Nanobody design against a TetR-family regulator

The target is a putative TetR-family transcriptional regulator from Corynebacterium, possibly a single domain of it.

Target sequence: MRAEAHENRQAILIAAWRMFSTVGIDVSMRTIASEAGVGIGTLYRHFPTKQDLLTGLFDYGRERLIDIIDRHTAGWENAQQATEAWSSFVHSVAELQLGAIATQVVPTIVENLDFEADLVPRMNELMEQLERVLHRARRWNLLREDVDALHFHLGLAAITRPLPDTAQQFVPNYQPWLVETYIRGLKP

Starting nanobody, numbered sequentially along the chain: QVQLQESGGGLVQAGGSLRLSCAASGSTSSINSMGWYRQAPGKLRELVAAILSNGKLNYADSVKGRFTISRDNAKNTVYLQMNSLKAEDTAVYYCNAKIIVGFFVLNYWGQGTQVTVSS

This is the structural model for those sequences.
């Protein structure tokens, strides 16, 4: 595999992630190719079907979340640092728009991956890594005891859902404001 | 919430047959996978057989050709037909249902039913 081919694959995934999280699953393969700066033939060579693209997007999203978790393993040495690390973590995860992607991607890949051998272990790994951050936040009294990884994820997914275009014009920083409100609500 | 009720376990002679049943109740329309796991003393719980909502079947290699999983959608019940039973099939068998929510897998488990295969 050539470096140029690897760069094209990544460009396609970045473009697809952006389009699906903002416009939705009805975005055409041609539009994604255009956004990625590649020809439609190049796109189909990397992702012969939309299903293949959605599987690639699932792995891409996993890697982005793991990277955020890894960047927040340090910096919890006192209450002020822990508060800043927790806020940075929650805002970083919110910016991924995982809720929008999960709604569109996960149902499709459930039917096409080896469910028990591939999908379930990958999802469990994410849950375990997320829970380690949540455990740290609880030890610093930043997170209520009754909020587990699933509860946290669902809450964050709900508050980061795309708003109608007109609403964004009236409240341009609404998502960061709402995420900060969520962080305050998560405290004991 | 999903509740699972197993039945059909017991004592059987080697070479014999048993049929396990698992009835699901509660929020059953969201179930993505139903199936059976087993755990022998001192061993890890392992997959035996599963059926996905799209009808796809998964079997552990150790039971292929001997065990058959099937589903009655009207009753939200899965069955495990176990033929040609061997001593190594002795274990507690657990019904399992999985629901995918976002990037998470929710697991629901039955109480387990003992299957004992005697020589």

All structures and outcomes here are predictions from a structural model, plausible but unverified by measurement.

Round 1. Q: The binder's CDR3 sets Ile100 against target Val106, Phe115 and Met123, and Phe104 against target Met127, Leu130, Ala149, Leu150 and His153. What does I100R/F104I do? A: It brings a large predicted loss, and the starting design remains the current lead. The model cannot place the variant reliably. A charge among nonpolar neighbours and the removal of a broad ring could each be responsible.

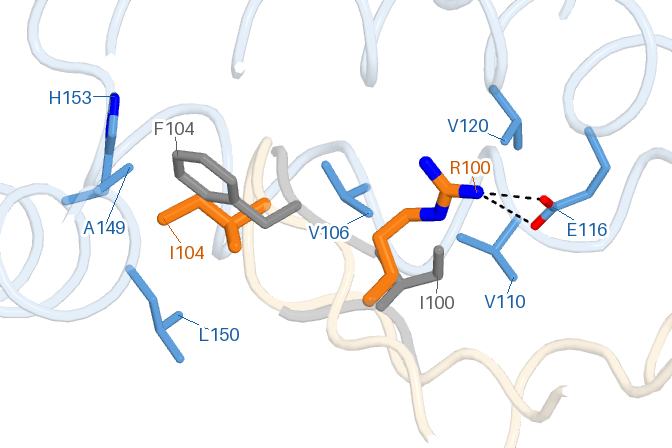
I100R/F104I near target Val106, Val110, Leu150 and His153, with old side chains gray, new ones orange and target residues blue. These views use one predicted model apiece and draw its polar contacts as dashes; some don't hold up in repeat predictions, and the text doesn't count them.

Round 2. Q: Leu52, in the binder's CDR2, rests against target Phe115. How does L52F fare? A: This replacement is predicted to be very harmful and is dropped. No dependable binding arrangement emerges. Both side chains are hydrophobic, so the likely problem is shape: a rigid ring may not fit beside Phe115.

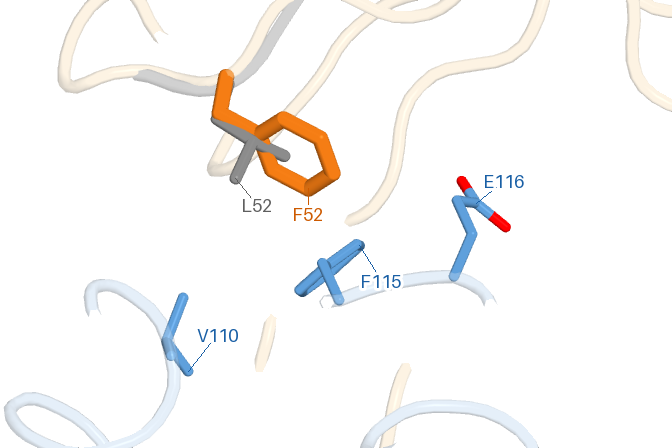
L52F laid onto the earlier design's pose, with target Val110, Phe115 and Glu116.

Round 3. Q: The binder's Lys56, also in CDR2, only grazes target Asn112. What follows from K56P? A: A predicted loss, so the current lead stands. The variant's position on the target is uncertain. Such a faint contact hardly explains this, but proline restricts the backbone and lacks an amide hydrogen, so it may distort the loop.

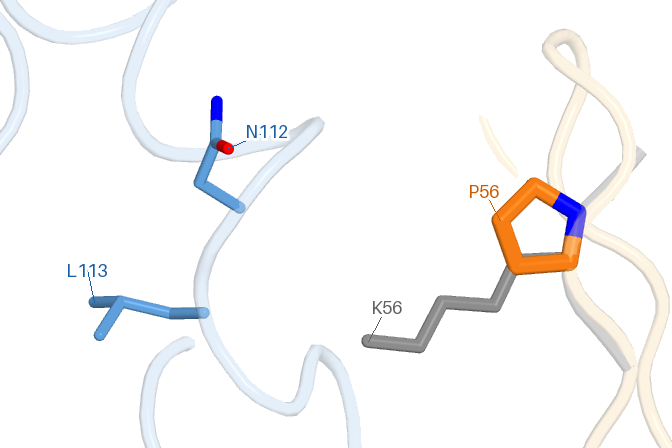
K56P laid onto the earlier design's pose, with target Asn112 and Leu113.

Round 4. Q: The binder's Ser33, in CDR1, touches target Phe115, while its Phe104 occupies the patch around target Met127 and Leu150. What comes of S33F/F104Y? A: The pair is predicted to be harmful and is not kept. The model settles on no trustworthy complex. A ring at 33 may crowd Phe115, or the hydroxyl at 104 may suit its greasy surroundings poorly.

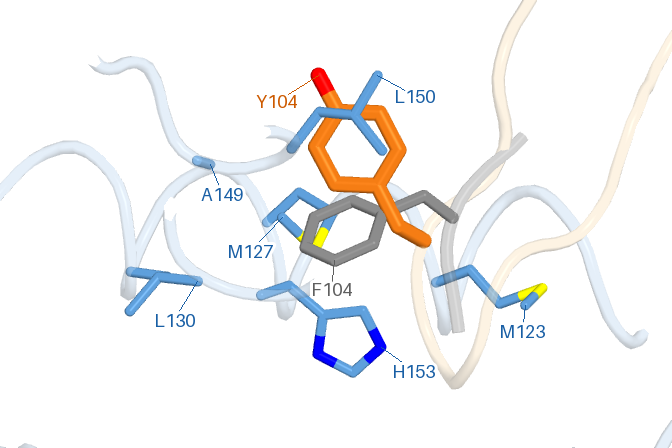
F104Y with target Met123, Met127, Leu130, Ala149, Leu150 and His153.

Round 5. Q: The binder's Leu52 meets target Phe115. Its Lys98, in CDR3, lies along target Phe115 and Val120 and forms a salt bridge with Glu116. What is the effect of L52V/K98E? A: The predicted loss is large, and neither replacement is adopted. The variant cannot be positioned with confidence. Charge reversal is a natural suspect, since glutamate would repel Glu116, although this round does not separate it from the shortening at 52.

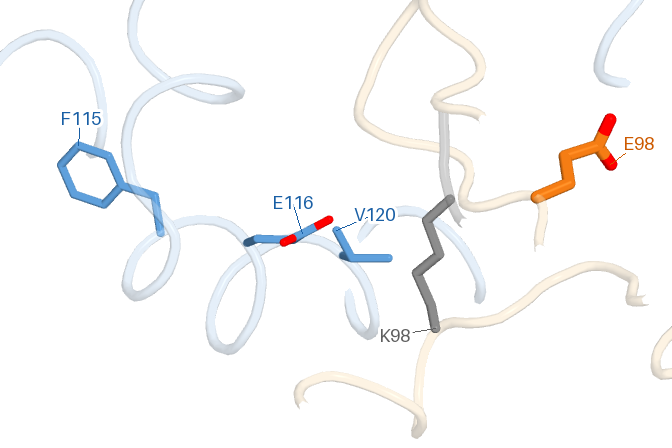
K98E with target Phe115, Glu116 and Val120.

Round 6. Q: Asn58 in the binder's CDR2 brushes target Asp114 and Glu116, and Val101 in CDR3 contacts target Leu150 and Leu154. Where does N58F/V101F leave the design? A: With a predicted loss, so it is set aside. The binder's new Phe58 finds no consistent partner, and its Phe101 keeps Leu154 but trades Leu150 for His153. Binder Phe103 also reaches target Gly61 and Arg62. These additions may reflect a displaced loop more than a better fit, and either ring could carry the cost.

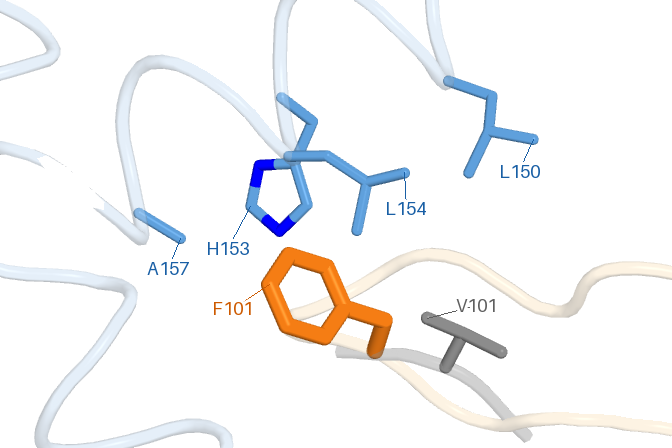
V101F with target Leu150, His153, Leu154 and Ala157.

Round 7. Q: The binder's Asn32, in CDR1, makes only glancing contact with target Val110 and Phe115. What does N32T change? A: It is predicted to be harmless, with no real advantage, and the current lead stays. Thr32 settles against Phe115 and binder Lys56 gains a hydrogen bond to the backbone of target Leu113, but binder Ile100 loses target Val106. These shifts may roughly cancel.

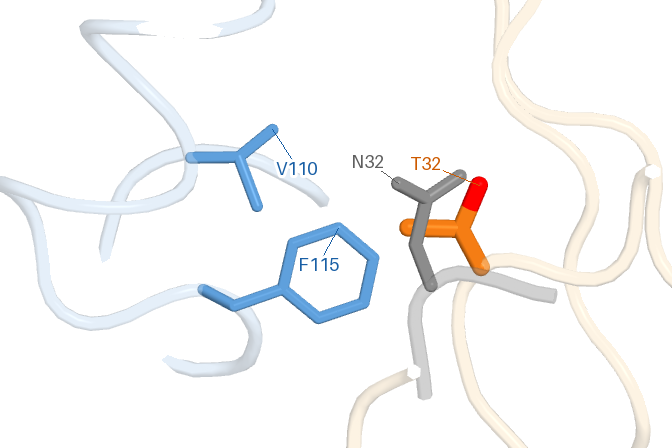
N32T with target Val110 and Phe115.

Round 8. Q: The binder's Leu52 adjoins target Phe115, and its Phe103, in CDR3, sits among target Phe58, Leu98, Ala102, Val106 and Leu126. How does L52V/F103Y turn out? A: It is predicted to be helpful and becomes the current lead. Val52 still meets Phe115. Tyr103 hydrogen-bonds to the backbone of target Phe58 and adds Gly61 and Arg62 while giving up Val106. Elsewhere, binder Asn32 engages Phe115, Ala50 meets Glu116, and Lys56 forms a salt bridge with Asp114. Tyrosine plausibly anchors the ring through its hydroxyl, and valine may let CDR2 sit closer, so the credit belongs to the pair.

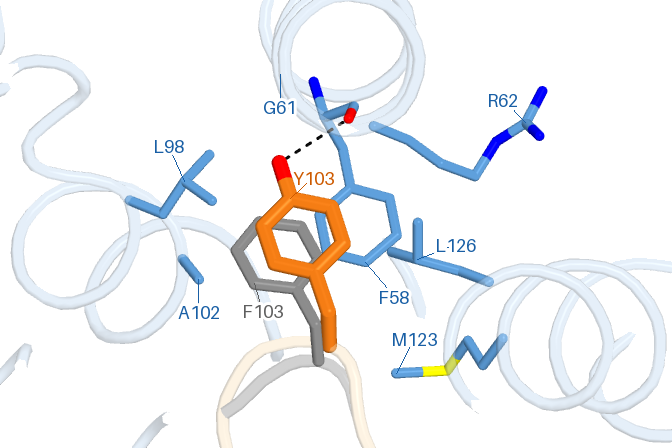
F103Y with target Phe58, Gly61, Arg62, Leu98, Ala102, Met123 and Leu126.

Round 9. Q: Asn54 in the binder's CDR2 now lightly touches target Val110 and Glu111, and Tyr103 fills the pocket by target Phe58. What happens with N54D/Y103G? A: A large predicted loss leaves the current lead in place. No reliable complex is found. Glycine would empty the pocket and loosen CDR3, while aspartate would bring negative charge toward Glu111, and both may contribute.

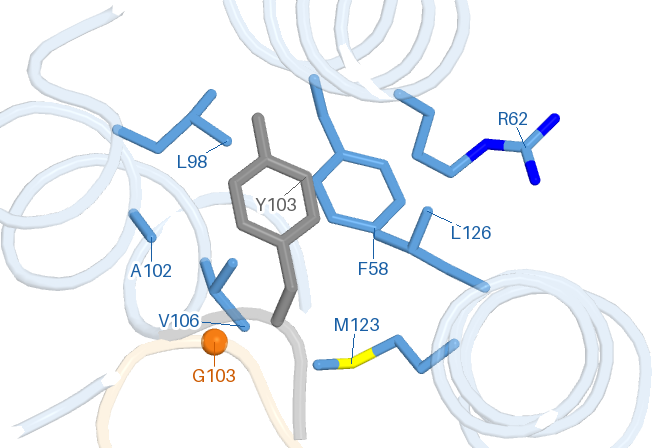
Y103G with target Phe58, Arg62, Leu98, Ala102, Val106, Met123 and Leu126.

Round 10. Q: The binder's Lys98 still lies against target Phe115 and Val120 and pairs with Glu116. What does K98I do alone? A: It is predicted to be very harmful and is discarded. Ile98 retains Phe115 but loses both Val120 and the salt bridge. Lysine seems to do a double job, offering a long nonpolar stem and a positive tip. That reading also fits the glutamate variant in round 5.

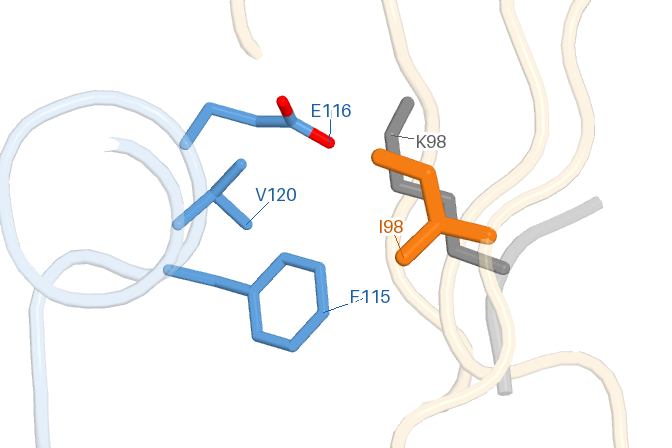
K98I with target Phe115, Glu116 and Val120.

Round 11. Q: The binder's Val52 contacts target Phe115, and its Phe104 contacts target Met127, Leu130, Ala149, Leu150 and His153. What about V52F/F104Y? A: The result is a large predicted loss, and the current lead is unchanged. The binding arrangement becomes uncertain. Phenylalanine at 52 did similar damage alone in round 2, so it may be enough to explain this, leaving the tyrosine's share unclear.

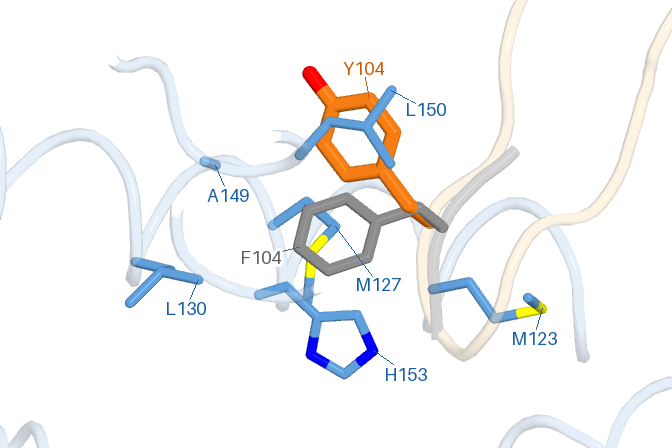
F104Y with target Met123, Met127, Leu130, Ala149, Leu150 and His153.

Round 12. Q: Again binder Val52 faces target Phe115, and Phe104 the patch that includes target Leu130. How does V52L/F104Y compare with the current lead? A: It is predicted to be harmful and is not carried forward. Leu52 keeps Phe115, but Tyr104 loses Leu130. The salt bridge from binder Lys56 to Asp114 disappears, as does the contact of binder Val105 with target Val120. A hydroxyl may keep the ring from seating fully, consistent with every Tyr104 variant so far, but undoing Val52 could also matter.

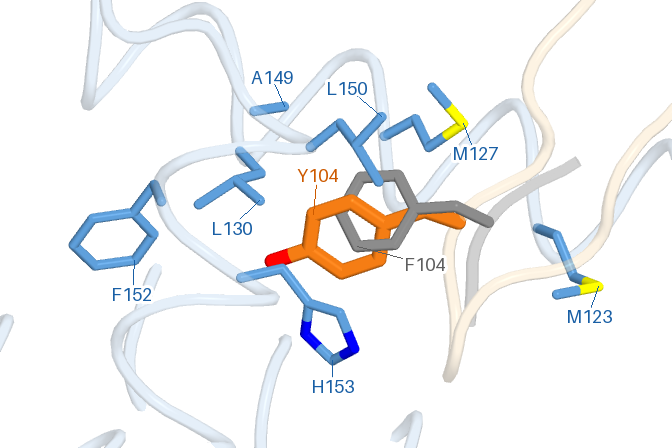
F104Y with target Met127, Leu130, Ala149, Leu150, Phe152 and His153.

Round 13. Q: The binder's Lys56 forms a salt bridge with target Asp114. What difference does K56R make? A: Essentially none: it is predicted to be harmless, and lysine is retained. Arg56 exchanges the salt bridge for a hydrogen bond to the backbone of target Leu113. That particular bridge therefore looks dispensable, which fits the idea that proline's trouble in round 3 lay in the backbone.

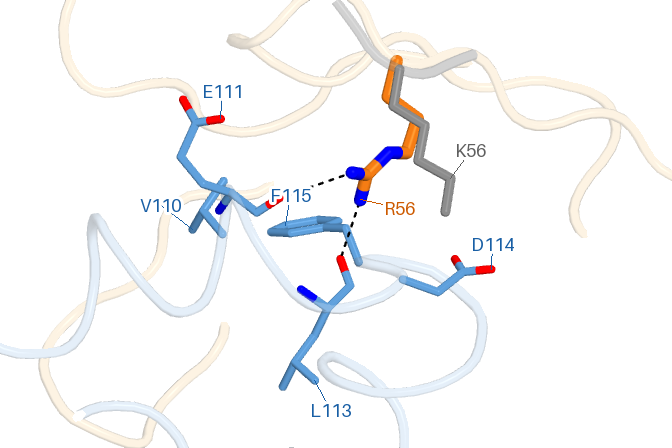
K56R with target Val110, Glu111, Leu113, Asp114 and Phe115.

Round 14. Q: Ala50 in the binder's CDR2 touches target Glu116, while Tyr103 lies among target Phe58, Leu98 and Leu126 and bonds to the Phe58 backbone. What results from A50T/Y103N? A: The pair gives a large predicted loss and is dropped. The model has no firm placement for it. Asparagine can form hydrogen bonds but lacks tyrosine's reach and nonpolar face, and threonine may crowd Glu116. As in round 9, removal of the ring is not tested alone.

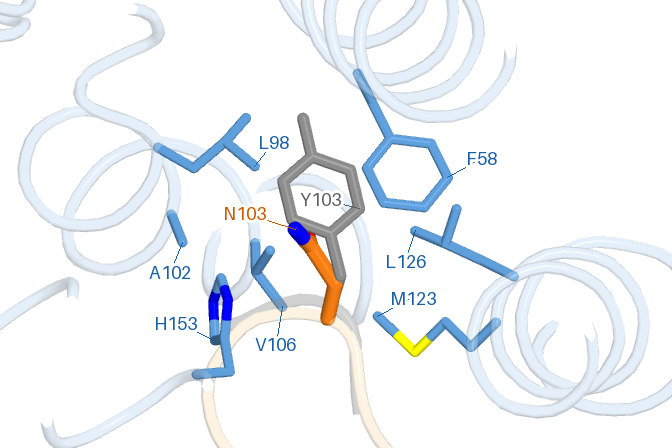
Y103N with target Phe58, Leu98, Ala102, Val106, Met123, Leu126 and His153.

Round 15. Q: The binder's Gly102, in CDR3, only skims target Phe58, Ala102, Val106, Met123 and His153. What does G102D bring? A: A predicted gain, making this the current lead. Asp102 nestles against target Ala102 and His153 and hydrogen-bonds to Thr103 and His153. The carboxylate probably suits this spot because it finds polar partners within a largely hydrophobic site. Replacing glycine may also steady the loop.

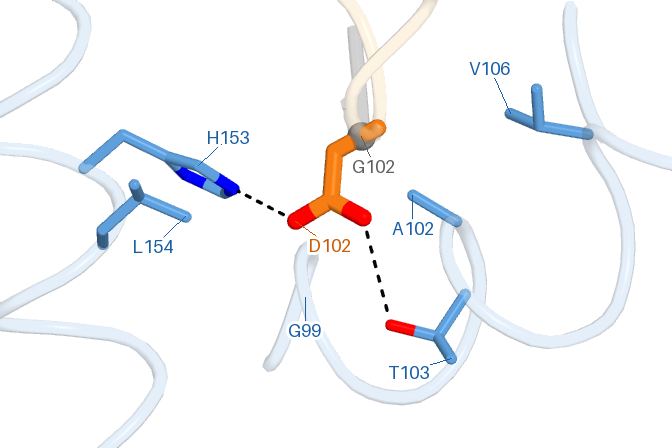
G102D with target Gly99, Ala102, Thr103, Val106, His153 and Leu154.

Round 16. Q: The binder's Ser33 now touches target Phe115 and hydrogen-bonds to Glu116, and Ser53 in CDR2 grazes target Val110. How does S33D/S53R fare? A: It is predicted to be harmful, so both serines stay. Asp33 keeps Phe115, but the hydrogen bond gives way to a negative charge close to Glu116. Arg53 makes no lasting contact. Repulsion is a likely cause, though the arginine cannot be excluded.

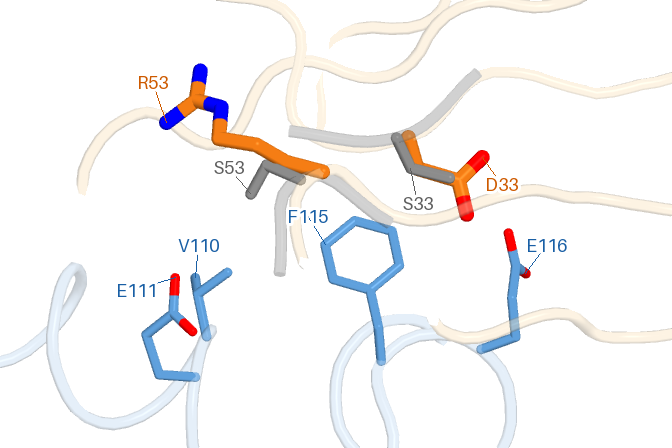
S33D/S53R with target Val110, Glu111, Phe115 and Glu116.

Round 17. Q: The binder's Asn58 now rests on target Glu116, and its Ile100 on target Val106, Phe115 and Met123. What is the outcome of N58H/I100L? A: The pair is predicted to be helpful and takes over as the current lead. His58 stays on Glu116, while Leu100 keeps only Val106. Binder Asn54 gains a hydrogen bond to the backbone of target Val110, Lys56 lies against Asp114, and Lys98 fits more closely against Glu116. The replaced residues' own contacts do not explain the gain. The binder may sit better overall, but neither replacement can be credited alone.

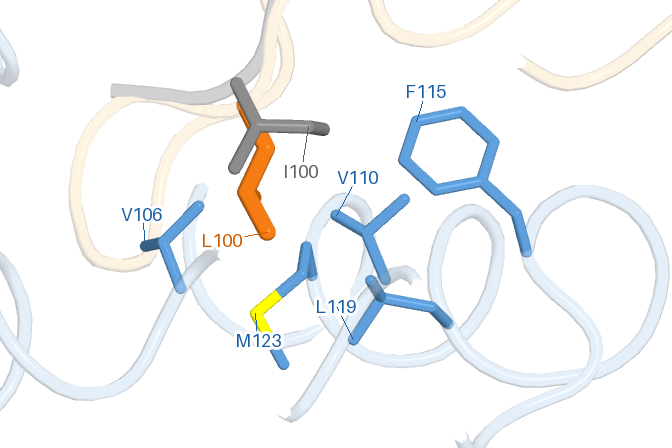
I100L with target Val106, Val110, Phe115, Leu119 and Met123.

The best design overall is that of round 17, carrying L52V/N58H/I100L/G102D/F103Y. It represents a large predicted gain over the start, and its interface is modelled with confidence.

Final sequence: QVQLQESGGGLVQAGGSLRLSCAASGSTSSINSMGWYRQAPGKLRELVAAIVSNGKLHYADSVKGRFTISRDNAKNTVYLQMNSLKAEDTAVYYCNAKILVDYFVLNYWGQGTQVTVSS

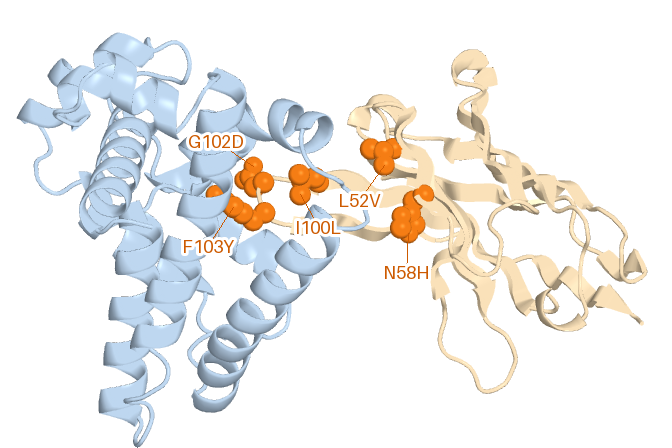
The whole final complex, with the target pale blue, the binder pale orange and side chains that differ from the start as orange spheres.

Against the target's helices, the predictions favor a mostly hydrophobic CDR3 with well-placed polar groups. Binder Tyr103 fills the pocket by target Phe58, Leu98 and Leu126 and bonds to its backbone, while Phe104 covers the patch around Met127, Leu130 and Leu150. Aliphatic side chains at binder positions 100, 105 and 106 meet the surrounding nonpolar surface. Aspartate at 102, paired with target Thr103 and His153, is the one gain traced to a single replacement.

At the target's loop from Asp114 to Glu116, the predictions favor a long, positive side chain at binder position 98, a compact aliphatic one at 52 and a small hydrogen-bond donor at 33. Binder Asn54 and His58 add polar support, and position 56 accepts lysine or arginine.

The clearest things to avoid, on these predictions, are phenylalanine at 52, proline at 56 and losing the lysine at 98. Paired replacements also caution, less firmly, against acidic residues near target Glu111 or Glu116, arginine at 100, added bulk at 33 or 101, removing the ring at 103, and replacing Phe104.